An antibody approaching this barstar domain from Planctopirus faces a chemical problem: the helical surface mixes acidic side chains with oily patches and a few arginines. The binder has to cover the hydrophobic parts without stranding a charge away from water.

Target sequence: MSSENLPYARCFEPLSPVQLAVGVFIVTIPARISSKQTLLDIYSQQLGCPWFGHNWDALADALNDLSWLHDRPVVIRHEDLPFGPGRRSRNVYLDVLAEAVSRWQVDDPGRLRVLFPEADLADLCDLAHRFDQSQ

Starting antibody: VH: EVQLVESGGGLVQPDGSLRLSCAVSGYSIELITRLNWIRQTPGKGLEWVASVSFSEWKSYNPSVKGRITISRDGSKNTFYLQMNSLRAEDTAVYYCAKGGLEGGSGVLDVWGQGTLVTVSS VL: DIQLTQSPSSLSASVGDRVTITCRASKSVSSRRRSYPNWYQQKPGRAPKLLIYAADKLQSGVPSRFSGSGSGTDFTLTISSLQPEDFATYYCQQDRGRTWTFGQGTKVEIK

Co-folded model of the target and the binder:
């Protein structure tokens, strides 16, 4: 099965030093986030969105807009996969991220990049396989 | 060929409830990235009501203010719109429509034929 | 919410005419490389049908006489040579935000 047919495989990248370059706007998601509220509080504090609401739709709106950051590239760095394996919040969060990155890949490639540790990218490939097998 | 067919419309009294169905054929709903409900009235035209993604990420128009719930059932290849506390302004033709693969989930590339909901005053 | 205003609300035209419909957004609905407005055609008693997405991209199976253009807040749908089957109502729609909105429609009638 080709990984190119799965939404997660083409959206996320392994951690890299290049994300620390001057001019890049960086959001850092620390390890062991276990609640939606904690995750959204971190985005509220770091993203700088003037109209940020505390729900998935608001996060999606912010990540698909980025206009308050003008033309700066945005990198979201994760220290691990938030939430537990198989948790609905993890799946929805990854869905929100993948949708935003996919739209930016069409609109302005490199504008929004989402990074995970390499080991966790393998776990994301496993999620993609489960999505495909729901057929 | 993907086809969407709405059903469950009809006449309902104010403050009543109604469940709409969107049956999908020619395609598994597990492969639909996002399914939308759109309604149409002469006064307000086309209005997006709700959507649900493959991950169960649900979104609602603020105008329906917690009165409406979207859901899906993979075993029946069907999406649902549960409508509660119905008001006269909810009278409309209700369509289901899927997001396309190109251009994003808000590009509505396949539509059902619609089902009429009438809330008597 | 991003409000979309179409003009005109209706027009009369003859077969062969060039028809232009405008859509104005209350906020920008474009970015560096993409414009978000989509265009739909609706005939009486039928569901809308997608014509144009991303402002200027033609949906598969749609005749090339349909085209879209514009950026920022101002977008147009053009029918280069109106055909009998094109008499319908046309809607613009934006999908940049999470609450997708539609214009109020433009009815194209036979003269």
């Amino acid at each position: 099965m080709s990984s190119e047919n799965l939404p997660y495989a083409r959206c996320f990248e392994p951690l890299s030093p290049v994300q620390l370059a001057v001019g890049v706007f960086i959001v850092t998601i620390p390890a062991r986030i276990s609640s939606k509220q904690t995750l959204l509080d971190i985005y509220s504090q770091q993203l700088g969105c003037p109209w940020f609401g505390h729900n998935w739709d608001a996060l999606a709106d912010a990540l698909n807009d980025l206009s308050w950051l003008h033309d700066r590239p945005v990198v979201i760095r994760h220290e691990d996969l938030p939430f537990g394996p198989g948790r609905r919040s993890r799946n929805v969060y990854l869905d929100v991220l993948a949708e935003a990155v996919s739209r930016w890949q069409v609109d302005d490639p490199g504008r929004l990049r989402v990074l995970f540790p390499e080991a966790d990218l393998a776990d994301l490939c496993d999620l993609a396989h489960r999505f495909d097998q729901s057929q | 060929e993907v086809q969407l067919v709405e059903s469950g419309g009809g006449l309902v009294q104010p403050d009543g409830s109604l469940r709409l169905s969107c049956a999908v054929s020619g395609y598994s709903i597990e492969l639909i990235t996002r399914l939308n409900w759109i309604r149409q009235t002469p006064g307000k035209g086309l209005e997006w009501v709700a959507s649900v993604s493959f991950s169960e990420w649900k979104s609602y128009n603020p105008s329906v203010k917690g009165r409406i719930t979207i859901s899906r059932d993979g075993s029946k290849n069907t999406f649902y719109l549960q409508m509660n506390s119905l008001r006269a302004e909810d009278t409309a033709v209700y369509y289901c429509a899927k997001g396309g693969l190109e251009g994003g989930s808000g590009v509505l590339d396949v539509w059902g034929q619609g089902t009429l909901v009438t809330v008597s005053s | 919410d991003i409000q979309l205003t179409q003009s005109p609300s209706s027009l009369s035209a003859s077969v062969g005419d060039r028809v232009t419909i405008t859509c104005r957004a209350s906020k920008s609905v474009s970015s560096r490389r993409r414009s978000y407005p989509n265009w739909y055609q609706q005939k009486p008693g039928r569901a809308p049908k997608l014509l144009i997405y991303a402002a200027d991209k033609l949906q598969s199976g749609v005749p090339s006489r349909f085209s879209g253009s514009g950026s920022g807040t101002d977008f147009t749908l053009t029918i280069s040579s109106l055909q009998p089957e094109d008499f319908a109502t046309y809607y613009c729609q934006q999908d940049r935000g999470r609450t997708w909105t539609f214009g109020q429609g433009t009815k194209v009638e036979i003269k």

All structures and outcomes here come from a structural model, so they are plausible predictions that no experiment has checked. Numbering runs sequentially along each chain, and antibody residues are marked heavy or light. Each round mutates the best design so far, the parent.

## Round 1: Two threonines

Problem: Heavy S55 hydrogen-bonds to target D95 and heavy S105 to E99, while light R33 touches D108 and light Y36 touches R103. What follows from heavy S to T at position 55 and S to Y at 105, with light R to T at 33 and Y to E at 36?

Solution: The variant ranks lower and is dropped. Heavy T55 keeps its bond and heavy Y105 still meets E99, but both light positions lose their partners, which may explain the cost.

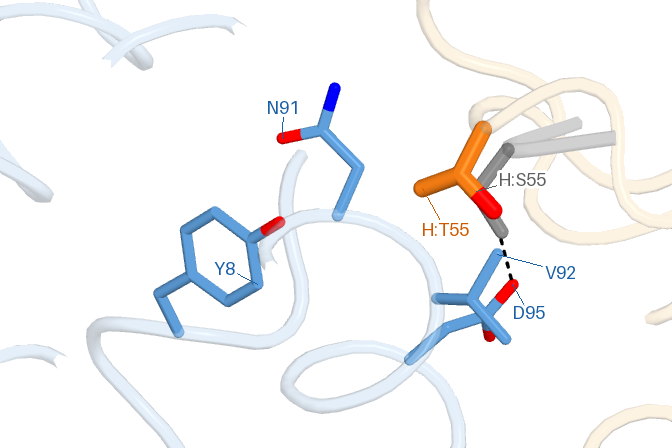
Heavy S to T at position 55 near target Y8, N91, V92 and D95, with the old side chain gray, the new one orange and the target blue. The close-ups each come from a single predicted structure, whose polar contacts are dashed; the text follows the consensus of the predictions, so the two can differ.

## Round 2: Polar contacts

Problem: Heavy S105 bonds to target E99, light R32 and light D95 form salt bridges with D71 and R103, and light G97 grazes D61. How does heavy S to G at position 105 fare alongside light R to K at 32, D to S at 95 and G to S at 97?

Solution: It ranks far lower, with no reliable placement on the target. Removing polar partners for both E99 and R103 may be too much at once.

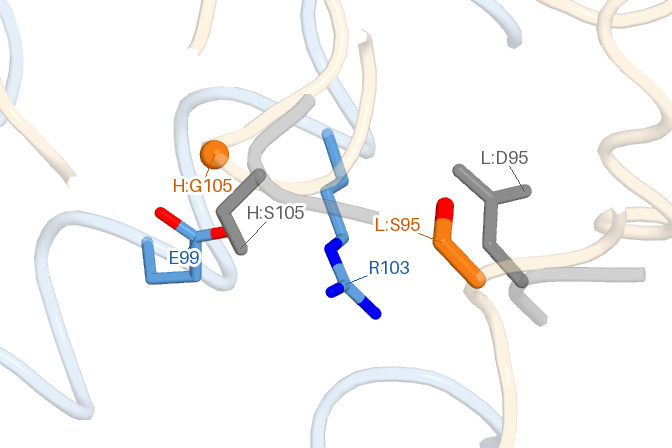
Light D to S at position 95 and heavy S to G at 105, with target E99 and R103.

## Round 3: Heavy position 59

Problem: Heavy S59, in CDR-H2, hydrogen-bonds to target D57. What does S to R at position 59 do?

Solution: The mutation is predicted to stabilize the complex and enters the parent. Arginine forms salt bridges with both D57 and D61, so its length and positive charge probably suit this acidic pair.

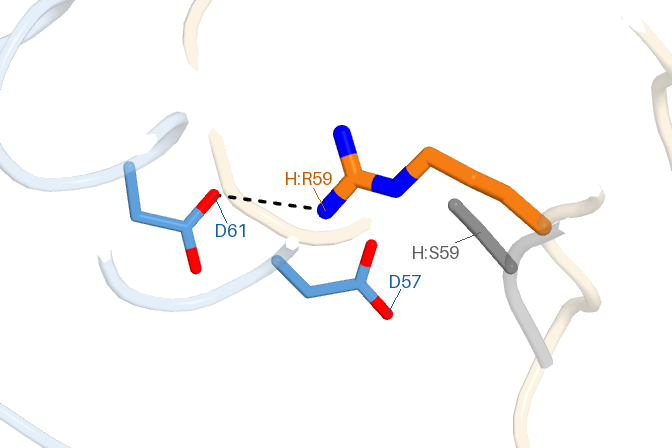
Heavy S to R at position 59, with target D57 and D61.

## Round 4: Small side chains and an isomer

Problem: Heavy L31 lies against target F131 and Q135, heavy S105 bonds to E99, and light S35 has no lasting partner. What about heavy L to I at position 31 and S to G at 105, plus light S to N at 35?

Solution: The set is predicted to be very harmful, and the model cannot settle on a pose. Glycine at heavy 105 again removes a side chain facing E99, though its share of the blame is unknown.

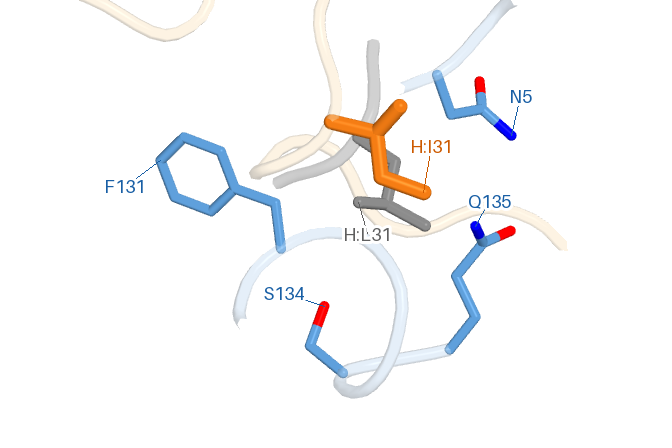
Heavy L to I at position 31, near target F131 and Q135.

## Round 5: Added rings

Problem: Heavy S55 bonds to target D95, heavy L101 touches P7, heavy G103 skims V106 and its neighbors, and light S35 is free. Is there room for heavy S to H at position 55, L to N at 101 and G to Y at 103, with light S to Y at 35?

Solution: This design ranks far below the parent. Heavy H55 bonds to Y8 and D95 and heavy Y103 reaches P7, but the pose shifts and heavy N101 loses contact. The added bulk may displace the antibody.

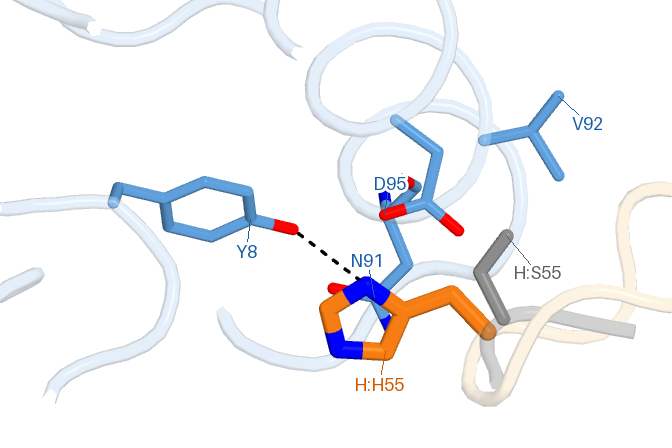
Heavy S to H at position 55, with target Y8, N91, V92 and D95.

## Round 6: Both chains at the rim

Problem: Heavy E30 grazes target F131, heavy F54 rests against Y8, D95 and F131, and light S31 and R32 now lack steady partners. What comes of heavy E to R at position 30 and F to P at 54, with light S to H at 31 and R to Y at 32?

Solution: Predicted to bind more tightly, this becomes the parent. Heavy R30 meets F131 and light H31 meets S67, while heavy P54 and light Y32 make only faint contact. The pose shifts and heavy R34 gains a salt bridge to E99, which may outweigh the lost aromatic packing.

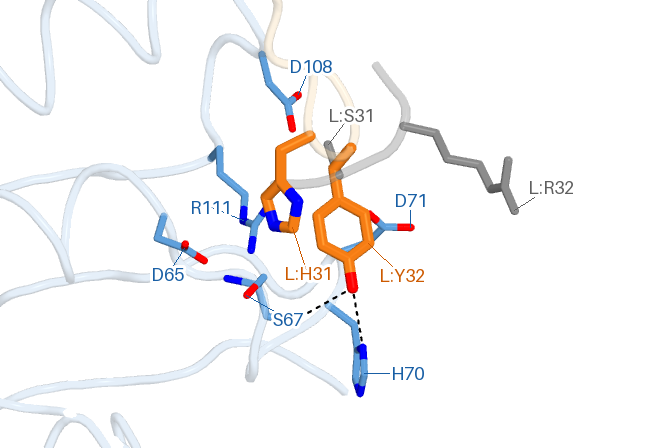
Light R to Y at position 32 and S to H at 31, near target S67, H70 and D71.

## Round 7: Heavy loops

Problem: Heavy W57 nestles among target W56, A60, V92, D95 and V96 and bonds to D57. Heavy R59 also pairs with D57, while heavy E56 and G103 make backbone hydrogen bonds with target R88 and R103. What if the heavy chain takes E to D at position 56, W to L at 57, R to Y at 59 and G to D at 103?

Solution: The ranking falls steeply, and no trustworthy pose emerges. Leucine can reproduce neither tryptophan's broad face nor its hydrogen bond, and tyrosine lacks arginine's charge. Either loss could contribute.

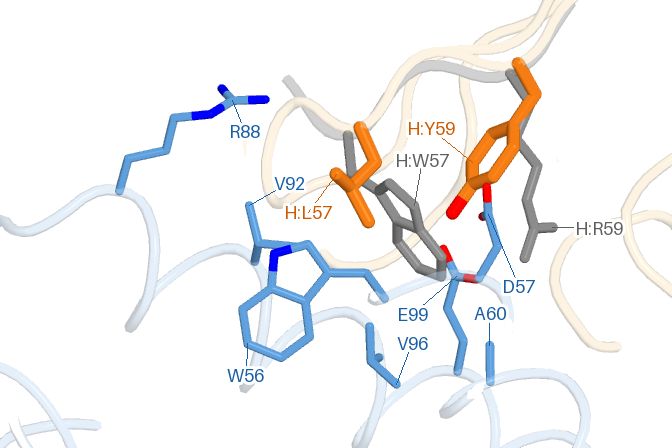
Heavy W to L at position 57 and R to Y at 59, laid onto the parent's pose near target W56, D57, A60, V92 and V96.

## Round 8: CDR-H1 and CDR-H3

Problem: Heavy L31 now touches target P7, heavy G103 makes a backbone bond with target R103, and heavy S105 only brushes E99. How do heavy L to F at position 31, G to R at 103 and S to V at 105 fare?

Solution: Together they are predicted to be helpful and are carried forward. Heavy F31 spans L6, F131 and Q135, heavy V105 leans on E99, and heavy R103 merely grazes V106. Improved packing is plausible, but no single mutation can claim it.

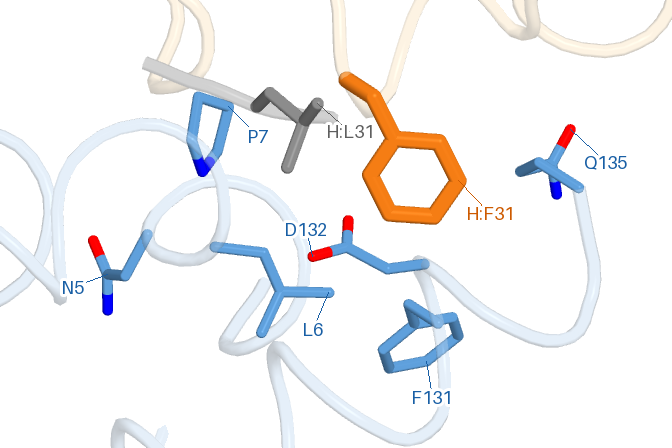
Heavy L to F at position 31, with target L6, P7, F131 and Q135.

## Round 9: Revisiting earlier positions

Problem: Heavy R30 touches target F131, heavy P54 skims Y8 and D95, heavy R59 bridges D57 and D61, and light H31 touches S67. What happens with heavy R to I at position 30, P to F at 54 and R to S at 59, plus light H to S at 31?

Solution: The parent stays, as the variant ranks lower. Heavy I30 and F54 add packing, but light S31 loses contact and heavy S59 gives up both salt bridges, a likely cost given round 3.

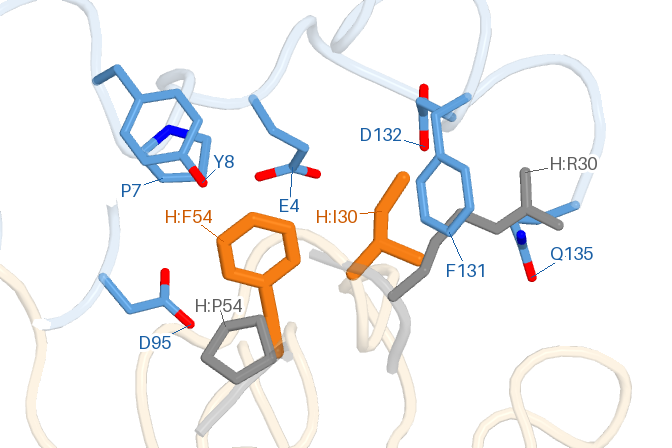
Heavy R to I at position 30 and P to F at 54, near target P7, Y8, D95, F131 and Q135.

## Round 10: Moving charges

Problem: Heavy S53 bonds to target D95, light Y32 bonds to H70, and light R98 pairs with D61. What is the effect of heavy S to H at position 53, with light Y to K at 32 and R to Y at 98?

Solution: Weaker binding is predicted. Heavy H53 moves its hydrogen bond to E99 and light K32 pairs with D71, while light Y98 hardly reaches D61. The new bonds may not repay the old ones.

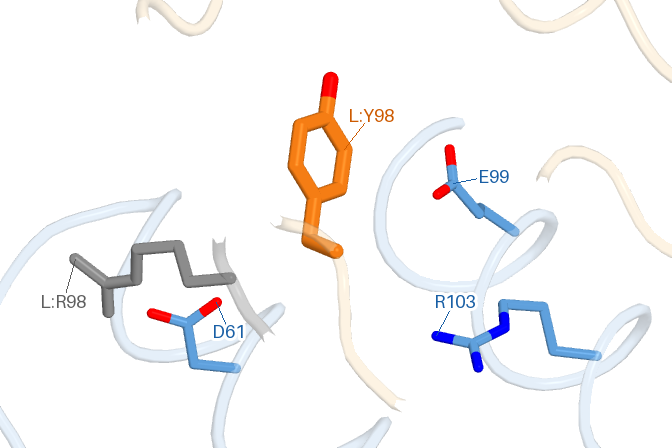
Light R to Y at position 98 near target D61, E99 and R103, with the parent laid onto the new pose.

## Round 11: Neutral replacements

Problem: Heavy R30 contacts target F131, heavy R59 pairs with D57 and D61, and light Y32 bonds to H70. What about heavy R to L at position 30 and R to Y at 59, with light Y to Q at 32?

Solution: These are predicted to destabilize the complex. Heavy L30 keeps F131 and light Q32 bonds to R111 and the H70 backbone, but heavy Y59 finds no partner. The missing charge at 59 is again the suspect.

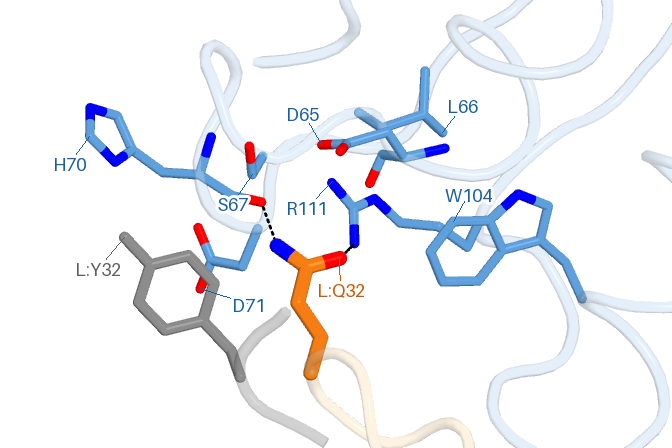
Light Y to Q at position 32, near target H70, D71 and R111.

## Round 12: Two hydrophobic patches

Problem: Heavy R30 and F31 share target F131, light framework residue Y53 covers V106, and light A54 grazes V106 and D107. How does the design take heavy R to K at position 30 and F to T at 31, with light Y to E at 53 and A to S at 54?

Solution: It ranks much lower. Heavy K30 keeps F131, but heavy T31 and light E53 hardly touch the target. Uncovering both patches, and putting a charge beside V106, may be responsible.

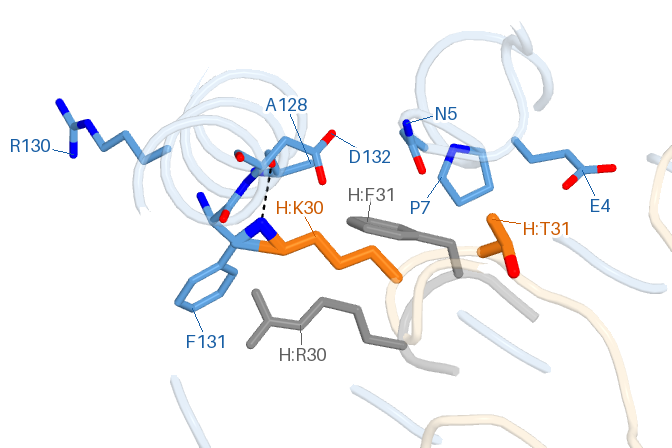
Heavy R to K at position 30 and F to T at 31 near target P7, F131 and D132, with the parent laid onto the new pose.

## Round 13: Heavy position 34

Problem: Heavy R34, in CDR-H1, forms a salt bridge with target E99. Can R to H at position 34 do the same job?

Solution: The mutation is predicted to be harmful. Histidine hydrogen-bonds to E99 but is mostly uncharged, and heavy R59 turns from D57 to E99. This suggests that E99 needs its own positive partner.

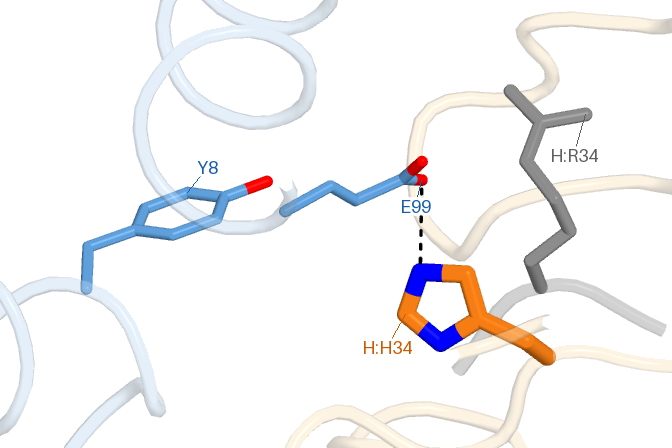
Heavy R to H at position 34, with target Y8 and E99.

## Round 14: Changing sizes

Problem: Heavy S55 sits against target N91 and V92 and bonds to D95, heavy L101 covers P7 and Y8, and light Y36 has no steady contact. What follows from heavy S to R at position 55 and L to V at 101, with light Y to T at 36?

Solution: The design drops far in rank and has no dependable pose. Arginine may not fit the serine's niche despite the nearby acid, and valine may fall short of P7 and Y8.

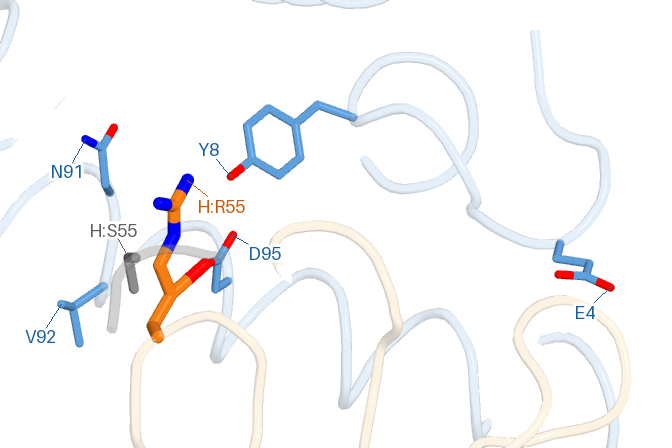
Heavy S to R at position 55, near target Y8, N91, V92 and D95.

## Round 15: Heavy position 28

Problem: Heavy S28 just grazes target Q135. Does S to H at position 28 matter?

Solution: The ranking is essentially unchanged, so the parent stays. Histidine makes no lasting contact and probably faces solvent.

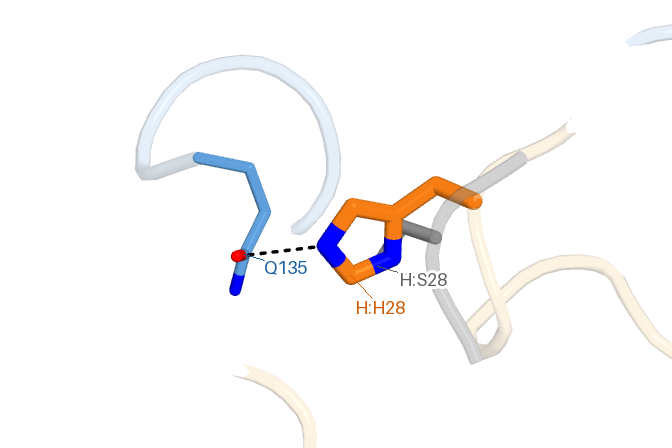
Heavy S to H at position 28, with target Q135.

## Round 16: Light position 36

Problem: Light Y36 has no steady partner. What does Y to T at position 36 do alone?

Solution: It is predicted to be harmless but is not kept. Threonine only brushes target D107. This points to the heavy mutations as the trouble in round 14.

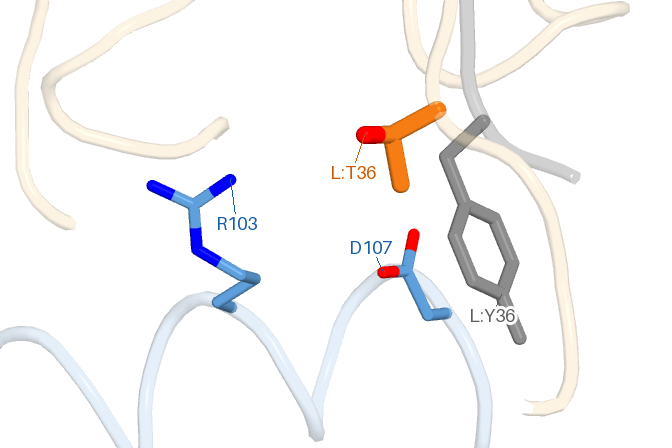
Light Y to T at position 36, with target R103 and D107.

## Round 17: Heavy position 31

Problem: Heavy F31 lies across target L6, F131 and Q135. What does F to Q at position 31 change?

Solution: The variant ranks about level with the parent, which stays. Glutamine touches D132 instead, and heavy S55 and L101 gain contacts that may compensate. The ring appears dispensable, so its loss alone is unlikely to explain round 12.

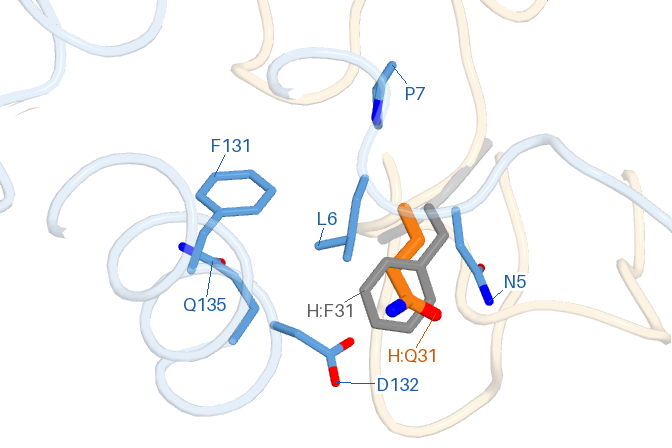
Heavy F to Q at position 31, with target L6, F131, D132 and Q135.

## What this target wants

The best design combines rounds 3, 6 and 8. It ranks far above the start and has a confidently predicted interface.

Final antibody: VH: EVQLVESGGGLVQPDGSLRLSCAVSGYSIRFITRLNWIRQTPGKGLEWVASVSPSEWKRYNPSVKGRITISRDGSKNTFYLQMNSLRAEDTAVYYCAKGGLERGVGVLDVWGQGTLVTVSS VL: DIQLTQSPSSLSASVGDRVTITCRASKSVSHYRRSYPNWYQQKPGRAPKLLIYAADKLQSGVPSRFSGSGSGTDFTLTISSLQPEDFATYYCQQDRGRTWTFGQGTKVEIK

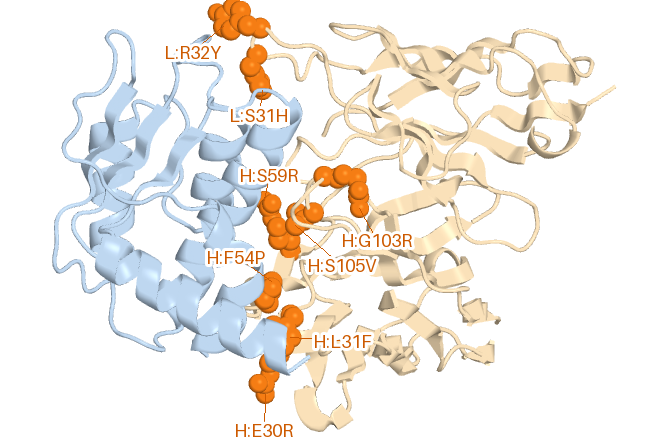
The final complex, with the target pale blue, the antibody pale orange and side chains that differ from the start as orange spheres.

The predictions most clearly favor arginine at heavy 59, facing target D57 and D61, and at heavy 34, facing E99. Single mutations support both.

Evidence elsewhere comes from combined mutations. It favors tryptophan at heavy 57 over the patch around target W56, V92 and V96, small hydrogen-bonding serines at heavy 53 and 55 beside D95, and leucine at heavy 101 over P7 and Y8. On the light chain, it favors arginine at 98 beside target D61 and tyrosine at 53 over V106.

Heavy 28, heavy 31 and light 36 each tolerate the substitution tried alone. The predictions argue against neutralizing the key arginines and, more tentatively, against bulk at heavy 55 or glycine at heavy 105.